Mutational analysis of a minibinder against a PPM-type phosphatase

The target is a PPM-type phosphatase domain-containing protein from Bacillota.

Target sequence: MQAWGLTDPGCVRVQNQDAYGVHTFEEDSLLCTVCDGMGGAKSGNVASSLALQIFMQEVTRLRKPGMSQEQAGQMFREAVRLANFTVYDQSRQFEDFEGMGTTLVAAYVDHQMAVIANVGDSRCYLLNREGVRCLTTDHSLVQLMVQRGELSREQAKNYPGKNLITRAIGTEPGVECDLFYQPVQKGDYLLLCTDGLSNLLDDQEILFEVVHGVNKQLCCQRLLGICQERGAPDNVTSVLIVI

Starting minibinder sequence: MRFSEEERRELRELIAEVKREMEEAGGDEERIEEVREKYMPEISYYYARAFFYGLEEEDRELAREGRRVLFEQ

Predicted structure:
């Protein structure tokens, strides 16, 4: 079981407010996390980096071999809450950080068990020879409007304000993540990414590069290259997990 | 609930490192900001652990000292 990540500022932005982490446990288990920071000046970079580090450290402290999916889910809830506490506290204590926040999407994989946490509009995809499926549901205004029947999914694709998020780490005193439990097997791939990638590539393009592309170690580089050819207006980050 | 003895030792060492580097910075704002960027994540982790989980008062006070040395010059 292997994972590779890549992050890039893109072709327009001066700063990279994305962050990612990969951690391998002993028994061929791993944790991957992607964060998309937001806020003025440098505060978005602080939010993503801080949330990532706090989350990864706390998961590592709590993790034990042989956890059930319910135990791993609770571990993720606690780590998300600790990351939110930290970013929110910093945003309240220091004026330079006012209003900062970040998305967070994480995957914990242990043998055939995957547990996914999500806050915001970064995503986790399951890919294999059968196809591609987005495991996470965006915390975005357009997703909320679709769920309420106010927009169709087609209308949401081009809706003004489609990038507005409804939930983030660090913006309020409390936050709850979504949890997804996914059985996995050899031949499956998980891709975590920020919207800088998913706004520029459709599901079938992602599927092709992940499943049918040669050399999985370079997959994130190929995805980035496509984003750059398309102008990469935002930061681009992805992490590939090969089950 | 409390920090382990190893965690408490590590936090004390971290605080000592911050103090030393802040003294070396000598009021140079650019160097002070570099020290903050270097140590803020781990200092913040211990602070969050102590206050979010409501650890013992002595652990909370030690974590508060870490934040104080980093941000109160």

All structures and effects on binding described here are computational predictions, not measurements.

Trial 1. M40F+R49A+F71R lowers predicted affinity sharply relative to the starting design. Before mutation, binder Met40 grazes target Val46 and Gln90, Arg49 lies against target Arg61 and Leu82, and Phe71 rests on target Phe94. The mutant cannot be placed reliably on the target, so its contacts cannot explain the loss, and the start remains the working design.

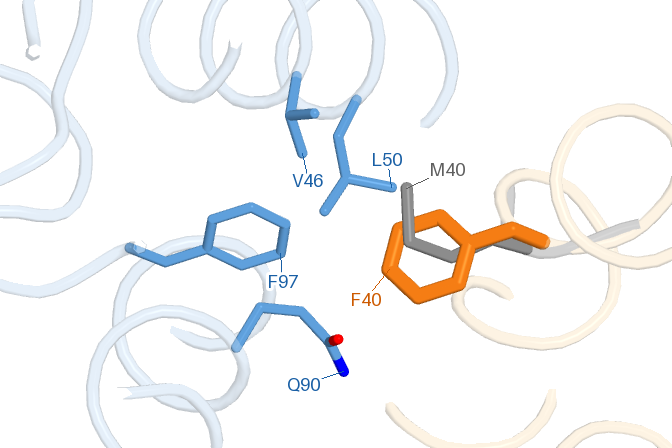
M40F near Val46, Leu50, Gln90 and Phe97, with the old side chain gray, the new one orange and target residues blue. In every panel, a dashed line is a polar contact in that particular model; the text goes by what most predictions agree on, which may be fewer bonds.

Trial 2. With S44L, predicted affinity increases. Ser44, in the binder's second helix, hydrogen-bonds to target Gln90, whereas leucine packs against Leu50, Thr86 and Gln90. Covering this partly nonpolar patch appears to be worth more than the hydrogen bond. S44L enters the working design.

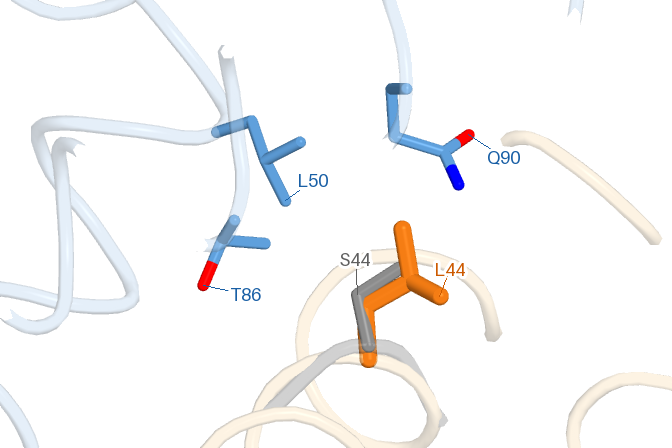
S44L beside target Leu50, Thr86 and Gln90.

Trial 3. Y45L scores far below the working design. Binder Tyr45 spans target Ile54, Gln57, Glu58 and Leu82 and hydrogen-bonds to Glu58. Leucine, shorter and without a hydroxyl, reaches only Ile54 and Gln57. A new salt bridge from binder Arg49 to Glu58 apparently cannot compensate, and tyrosine stays.

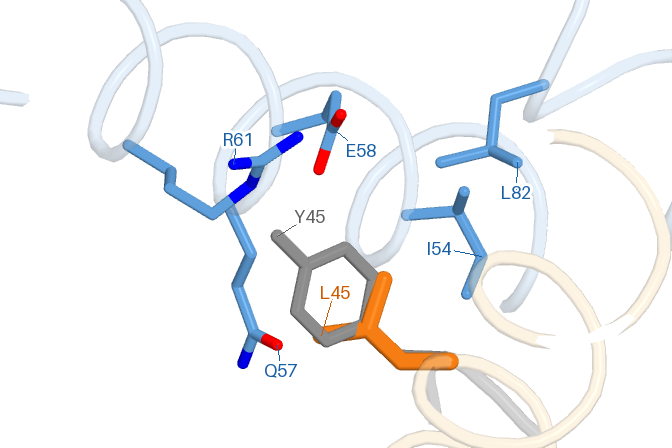
Y45L among target Ile54, Gln57, Glu58, Arg61 and Leu82.

Trial 4. Predicted affinity is much lower with R67H. Arg67, in the binder's third helix, forms a salt bridge with target Asp89 and both packs against and hydrogen-bonds to Gln93. Histidine, shorter and mostly neutral, keeps only the hydrogen bond. The lost charge pairing and packing probably matter in this design, which retains arginine.

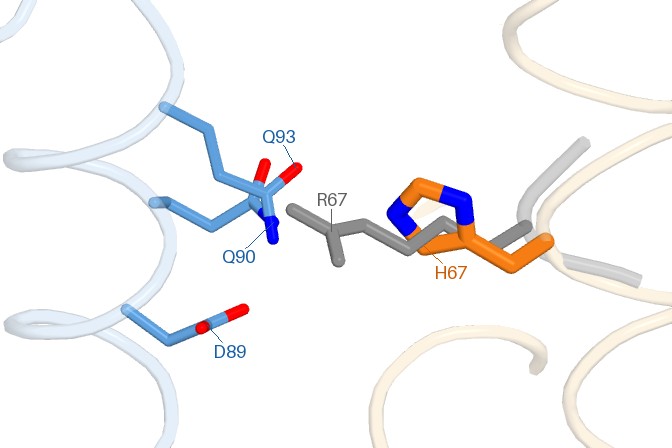
R67H near target Asp89, Gln90 and Gln93.

Trial 5. E37Q+Y47L+Y53H+F71P causes a large decrease in predicted affinity. Binder residue 37 has no lasting contact in either form, and residue 47 gives up a faint one with target Asp89. His53 lacks the tyrosine's hydrogen bond to target Glu58, while Pro71, a poor helix former, leaves target Phe94. Binder Leu44 also loses Thr86, and Arg67 its bonds to Asp89 and Gln93. The set is discarded, with no single cause identifiable.

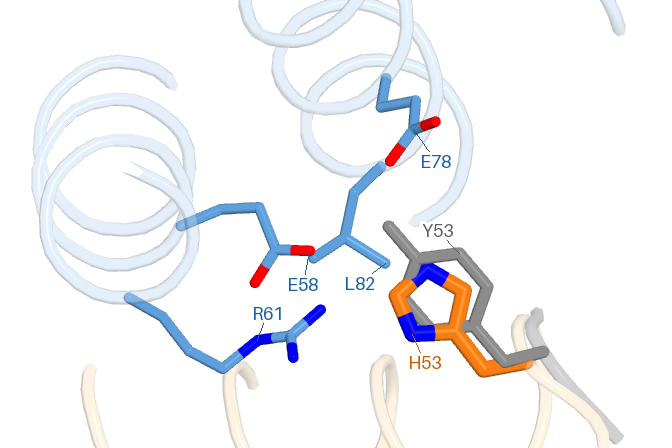
Y53H near target Glu58, Arg61, Glu78 and Leu82.

Trial 6. R36I leaves predicted affinity essentially unchanged. Neither side chain at this position in the binder's second helix engages the target steadily, which probably explains the indifference. The mutation is not kept.

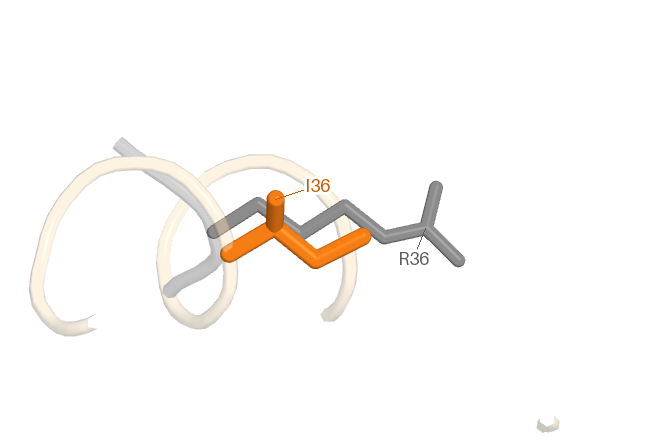
R36I, with no target residue close enough to draw.

Trial 7. For P41I+Y45S+Y47F+F71L, predicted affinity is far lower. Binder Ile41 adds target Leu50 to the proline's contact with Gln53, Phe47 gains Phe85, and Leu71 still meets Phe94. Ser45, however, trades the tyrosine's broad packing and bond to Glu58 for a hydrogen bond to target Gln57. Trial 3 makes this a plausible cause, though it is not isolated here. None is adopted.

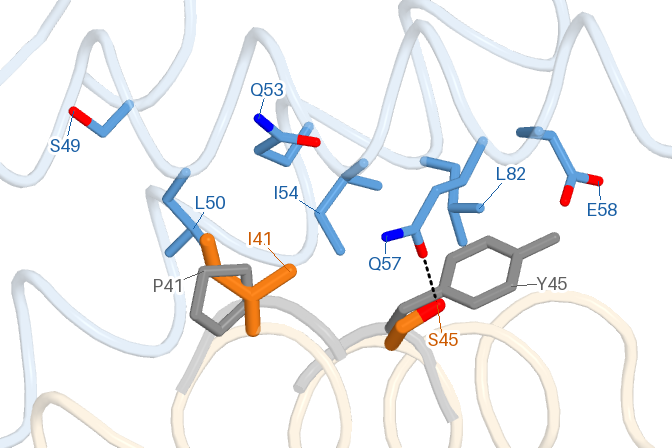
Y45S and P41I near target Leu50, Gln53, Ile54, Gln57, Glu58 and Leu82.

Trial 8. P41V+Y45V+F52L scores well below the working design and is dropped. Binder Val41 keeps target Gln53, and Leu52 keeps Arg81, Leu82 and Phe85, but Val45 touches only Ile54. Binder Tyr53 also shifts its hydrogen bond from target Glu58 to Glu78. Shrinking residue 45 again seems the likeliest problem.

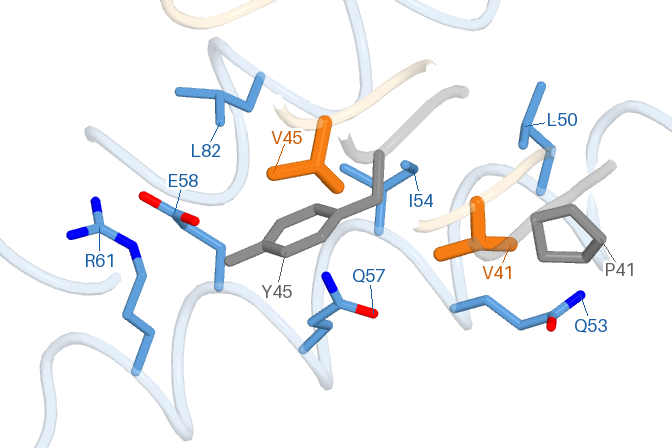
Y45V and P41V near target Gln53, Ile54, Gln57, Glu58 and Leu82.

Trial 9. Predicted affinity falls steeply with R49L+F52L+R67T. The mutations replace binder side chains that contact target Arg61, the patch around Phe85, and Asp89, respectively. No trustworthy bound arrangement emerges, so the new contacts are unknown, and the working design stands.

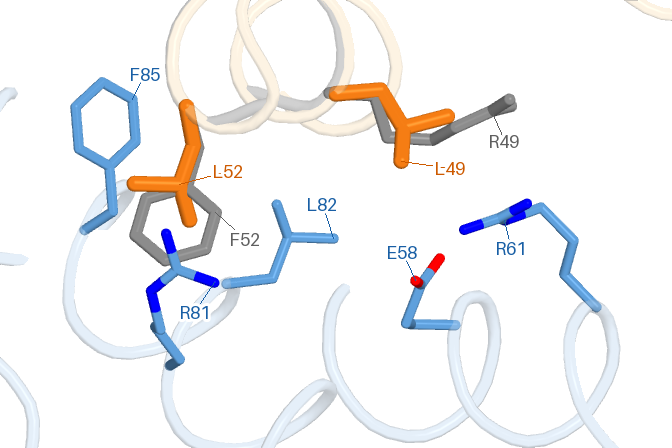
F52L and R49L near target Glu58, Arg61, Arg81, Leu82 and Phe85.

Trial 10. M40R+F52Y+E56P raises predicted affinity. Where methionine made only glancing contact, binder Arg40 packs against target Val46, Leu50 and Phe97 and hydrogen-bonds to Gln90, a dual role suited to its long chain and polar tip. Tyr52 preserves the packing on target Arg81, Leu82 and Phe85, and loop residue 56 stays clear of the target. The contacts suggest a contribution from Arg40, but it is not tested alone. All three are carried forward.

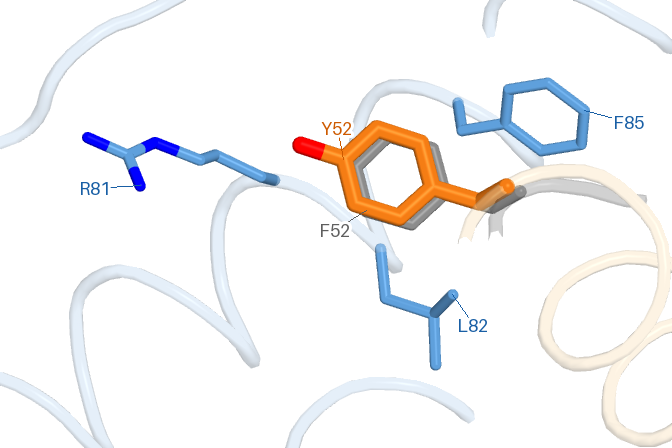
F52Y against target Arg81, Leu82 and Phe85.

Trial 11. E29R makes no appreciable difference to predicted affinity. The charge reversal falls early in the binder's second helix, where neither residue holds a contact with the target. Glutamate is retained.

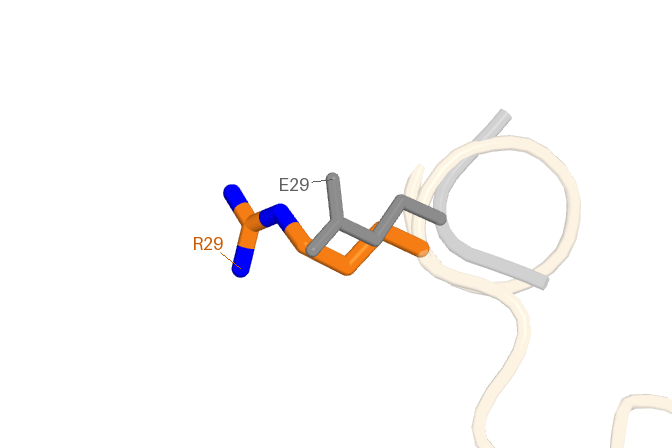
E29R, with no target residue within drawing range.

Trial 12. P41A+E42Q+L55Y+R67H scores above the working design and replaces it. Binder Ala41 keeps the contact with target Gln53 and may suit the helix better than proline. Residue 42 remains off the interface, and Tyr55, in a loop, brushes target Arg61. Binder Tyr45 gains a hydrogen bond to the backbone of target Gln57, and Tyr53 gains packing on Glu58. His67 keeps the bond to Gln93 but forfeits the Asp89 salt bridge, as in trial 4. That loss is evidently tolerable in this setting, although no one mutation can be credited.

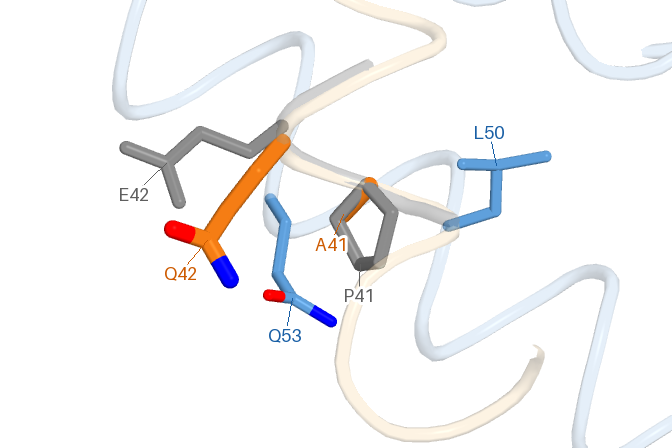
P41A and E42Q near target Leu50 and Gln53.

Trial 13. With R49K+Y53M+F71M, predicted affinity decreases greatly. Binder Lys49, like arginine, holds a positive charge beside target Arg61. Met53 cannot replace the tyrosine's hydrogen bond to Glu58 and loses Leu82, while Met71 keeps Phe94 but not Gln90. Binder His67 picks up target Gln90 and Phe94, but Tyr45 loses its backbone bond. Weaker anchoring around Glu58 may contribute, and the set is rejected.

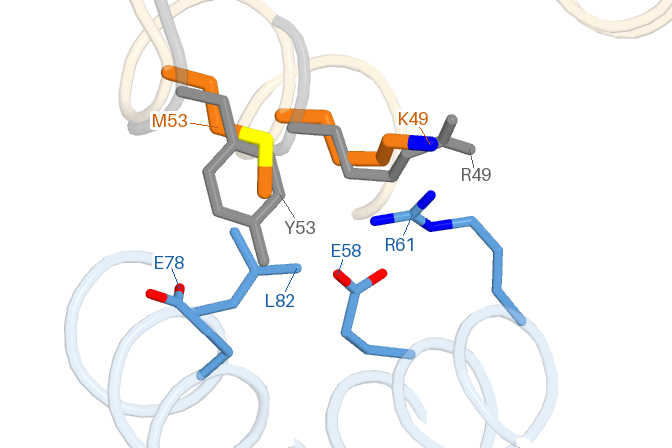
R49K and Y53M near target Glu58, Arg61, Glu78 and Leu82.

Trial 14. Predicted affinity is lower for L44M+F51Y+Y53F. Binder Met44 exchanges target Leu50 for Asp89, a poorer partner for a nonpolar chain, and Tyr51 only skims Phe85, on which phenylalanine packed. Phe53, lacking the hydroxyl, loses target Glu58 and lies against Glu78 and Leu82. Any of these could contribute, and none is kept.

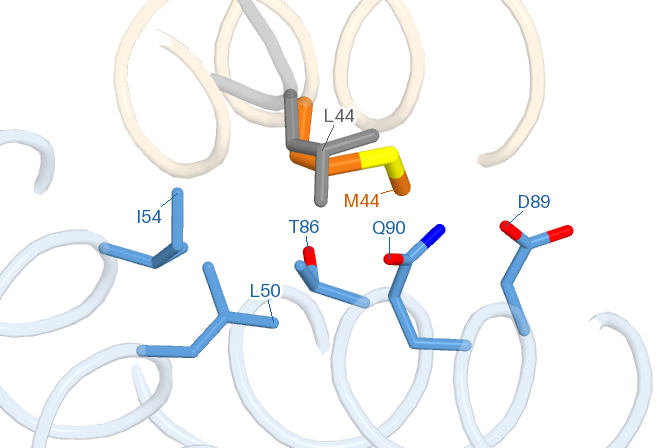
L44M among target Leu50, Ile54, Thr86, Asp89 and Gln90.

Trial 15. Y45W+R49E+F51M scores far below the working design. Binder Trp45 still hydrogen-bonds to target Glu58, but packs on Arg61 instead of Leu82 and loses the bond to the Gln57 backbone. Glu49 forms a salt bridge with Arg61 while approaching the like-charged Glu58, and Met51 stays on Phe85. Binder Arg40, Tyr52 and Tyr53 also shed packing. The salt bridge is not enough to offset these changes, and the set is discarded.

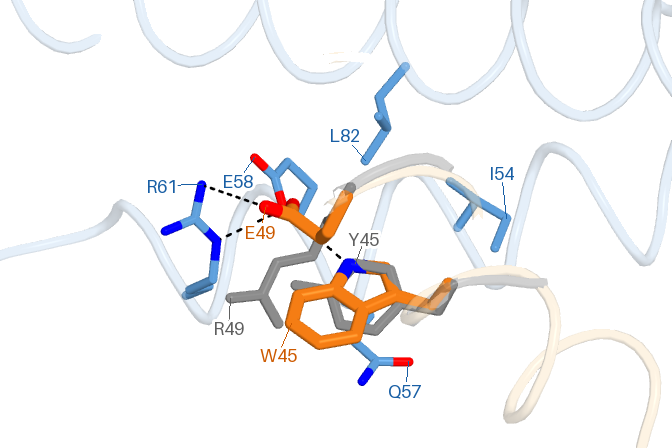
Y45W and R49E near target Ile54, Gln57, Glu58, Arg61 and Leu82.

Trial 16. Y45W+Y52M+Y55Q produces a large drop in predicted affinity and is not adopted. Binder Trp45 again misses target Leu82 and the Gln57 backbone. Met52 keeps the tyrosine's partners, Gln55 loses a faint contact with target Arg61, and Arg40 slips off Val46. Tryptophan, shared with trial 15, may fit this site poorly, although it is never tested alone.

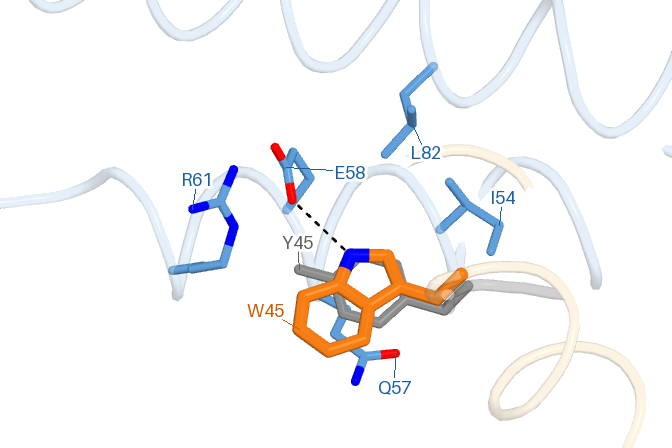
Y45W among target Ile54, Gln57, Glu58, Arg61 and Leu82.

Trial 17. Y52N decreases predicted affinity. The small, polar asparagine still touches target Leu82 and Phe85 but no longer reaches Arg81, and binder Tyr45 loses its bond to the Gln57 backbone. This patch probably needs broader coverage, and tyrosine stays.

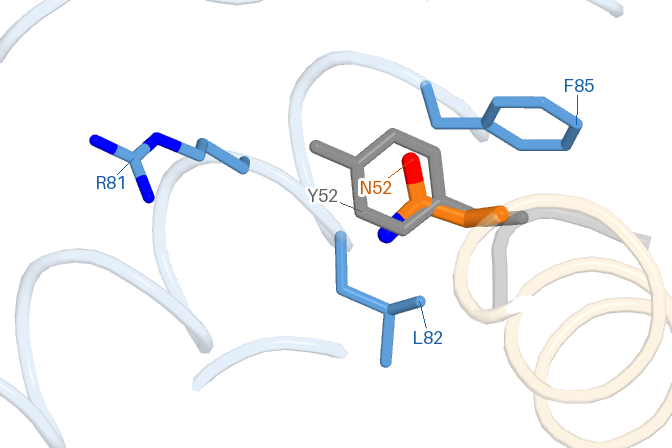
Y52N beside target Arg81, Leu82 and Phe85.

Trial 18. E17A+Y46F+Y52H scores about level with the working design. Binder residues 17, in the first helix, and 46 have no persistent target contact before or after. His52 covers target Arg81, Leu82 and Phe85 as tyrosine does, suggesting that a smaller, polar ring can serve. The mutations are not carried forward.

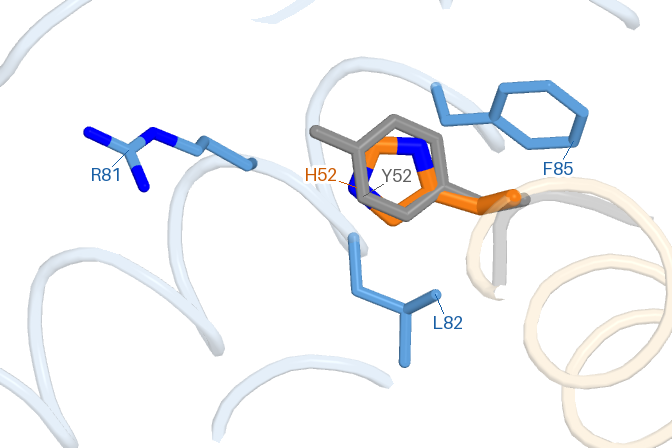
Y52H against target Arg81, Leu82 and Phe85.

The best design is that of trial 12, which carries M40R+P41A+E42Q+S44L+F52Y+L55Y+E56P+R67H and has a far higher predicted affinity than the start.

Final sequence: MRFSEEERRELRELIAEVKREMEEAGGDEERIEEVREKYRAQILYYYARAFYYGYPEEDRELAREGHRVLFEQ

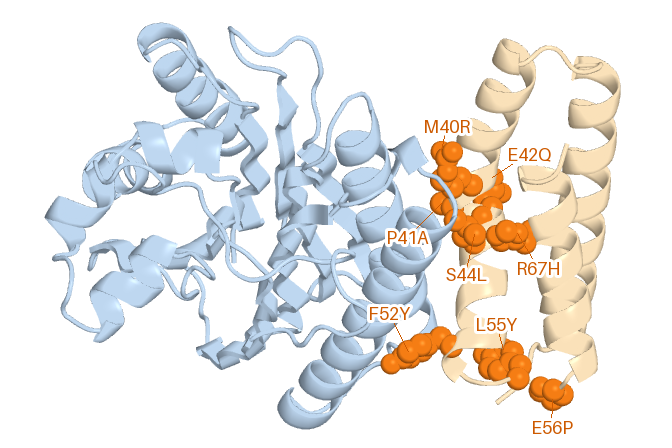
The final complex, with the target pale blue, the binder pale orange and side chains that differ from the start as orange spheres.

The predictions favor a binder whose second helix lies across the target's helices. Single mutations support tyrosine at binder position 45, spanning target Ile54 to Leu82 and bonding to Glu58; leucine at 44, covering Leu50 and Thr86; and a side chain at 52 broad enough for Arg81, Leu82 and Phe85, with aromatic rings featuring in the best designs. Combined mutations suggest, less firmly, arginine at 40 over target Val46 and Leu50, tyrosine at 53 for Glu58, and phenylalanines at 51 and 71 for Phe85 and Phe94. Binder Ala48 also packs on target Leu82 and Phe85, and Glu37 pairs with Lys42 in the final model, but neither contact is tested directly.

The predictions argue against replacing binder Tyr45, shrinking residue 52 to asparagine, or giving up the hydroxyl of Tyr53. Binder Arg49 looks unfavorable beside target Arg61, yet no combination replacing it scores well. Position 67 depends on context, with histidine costly alone but present in the best design, while the mutations tried away from the interface at 29 and 36 offer no predicted gain.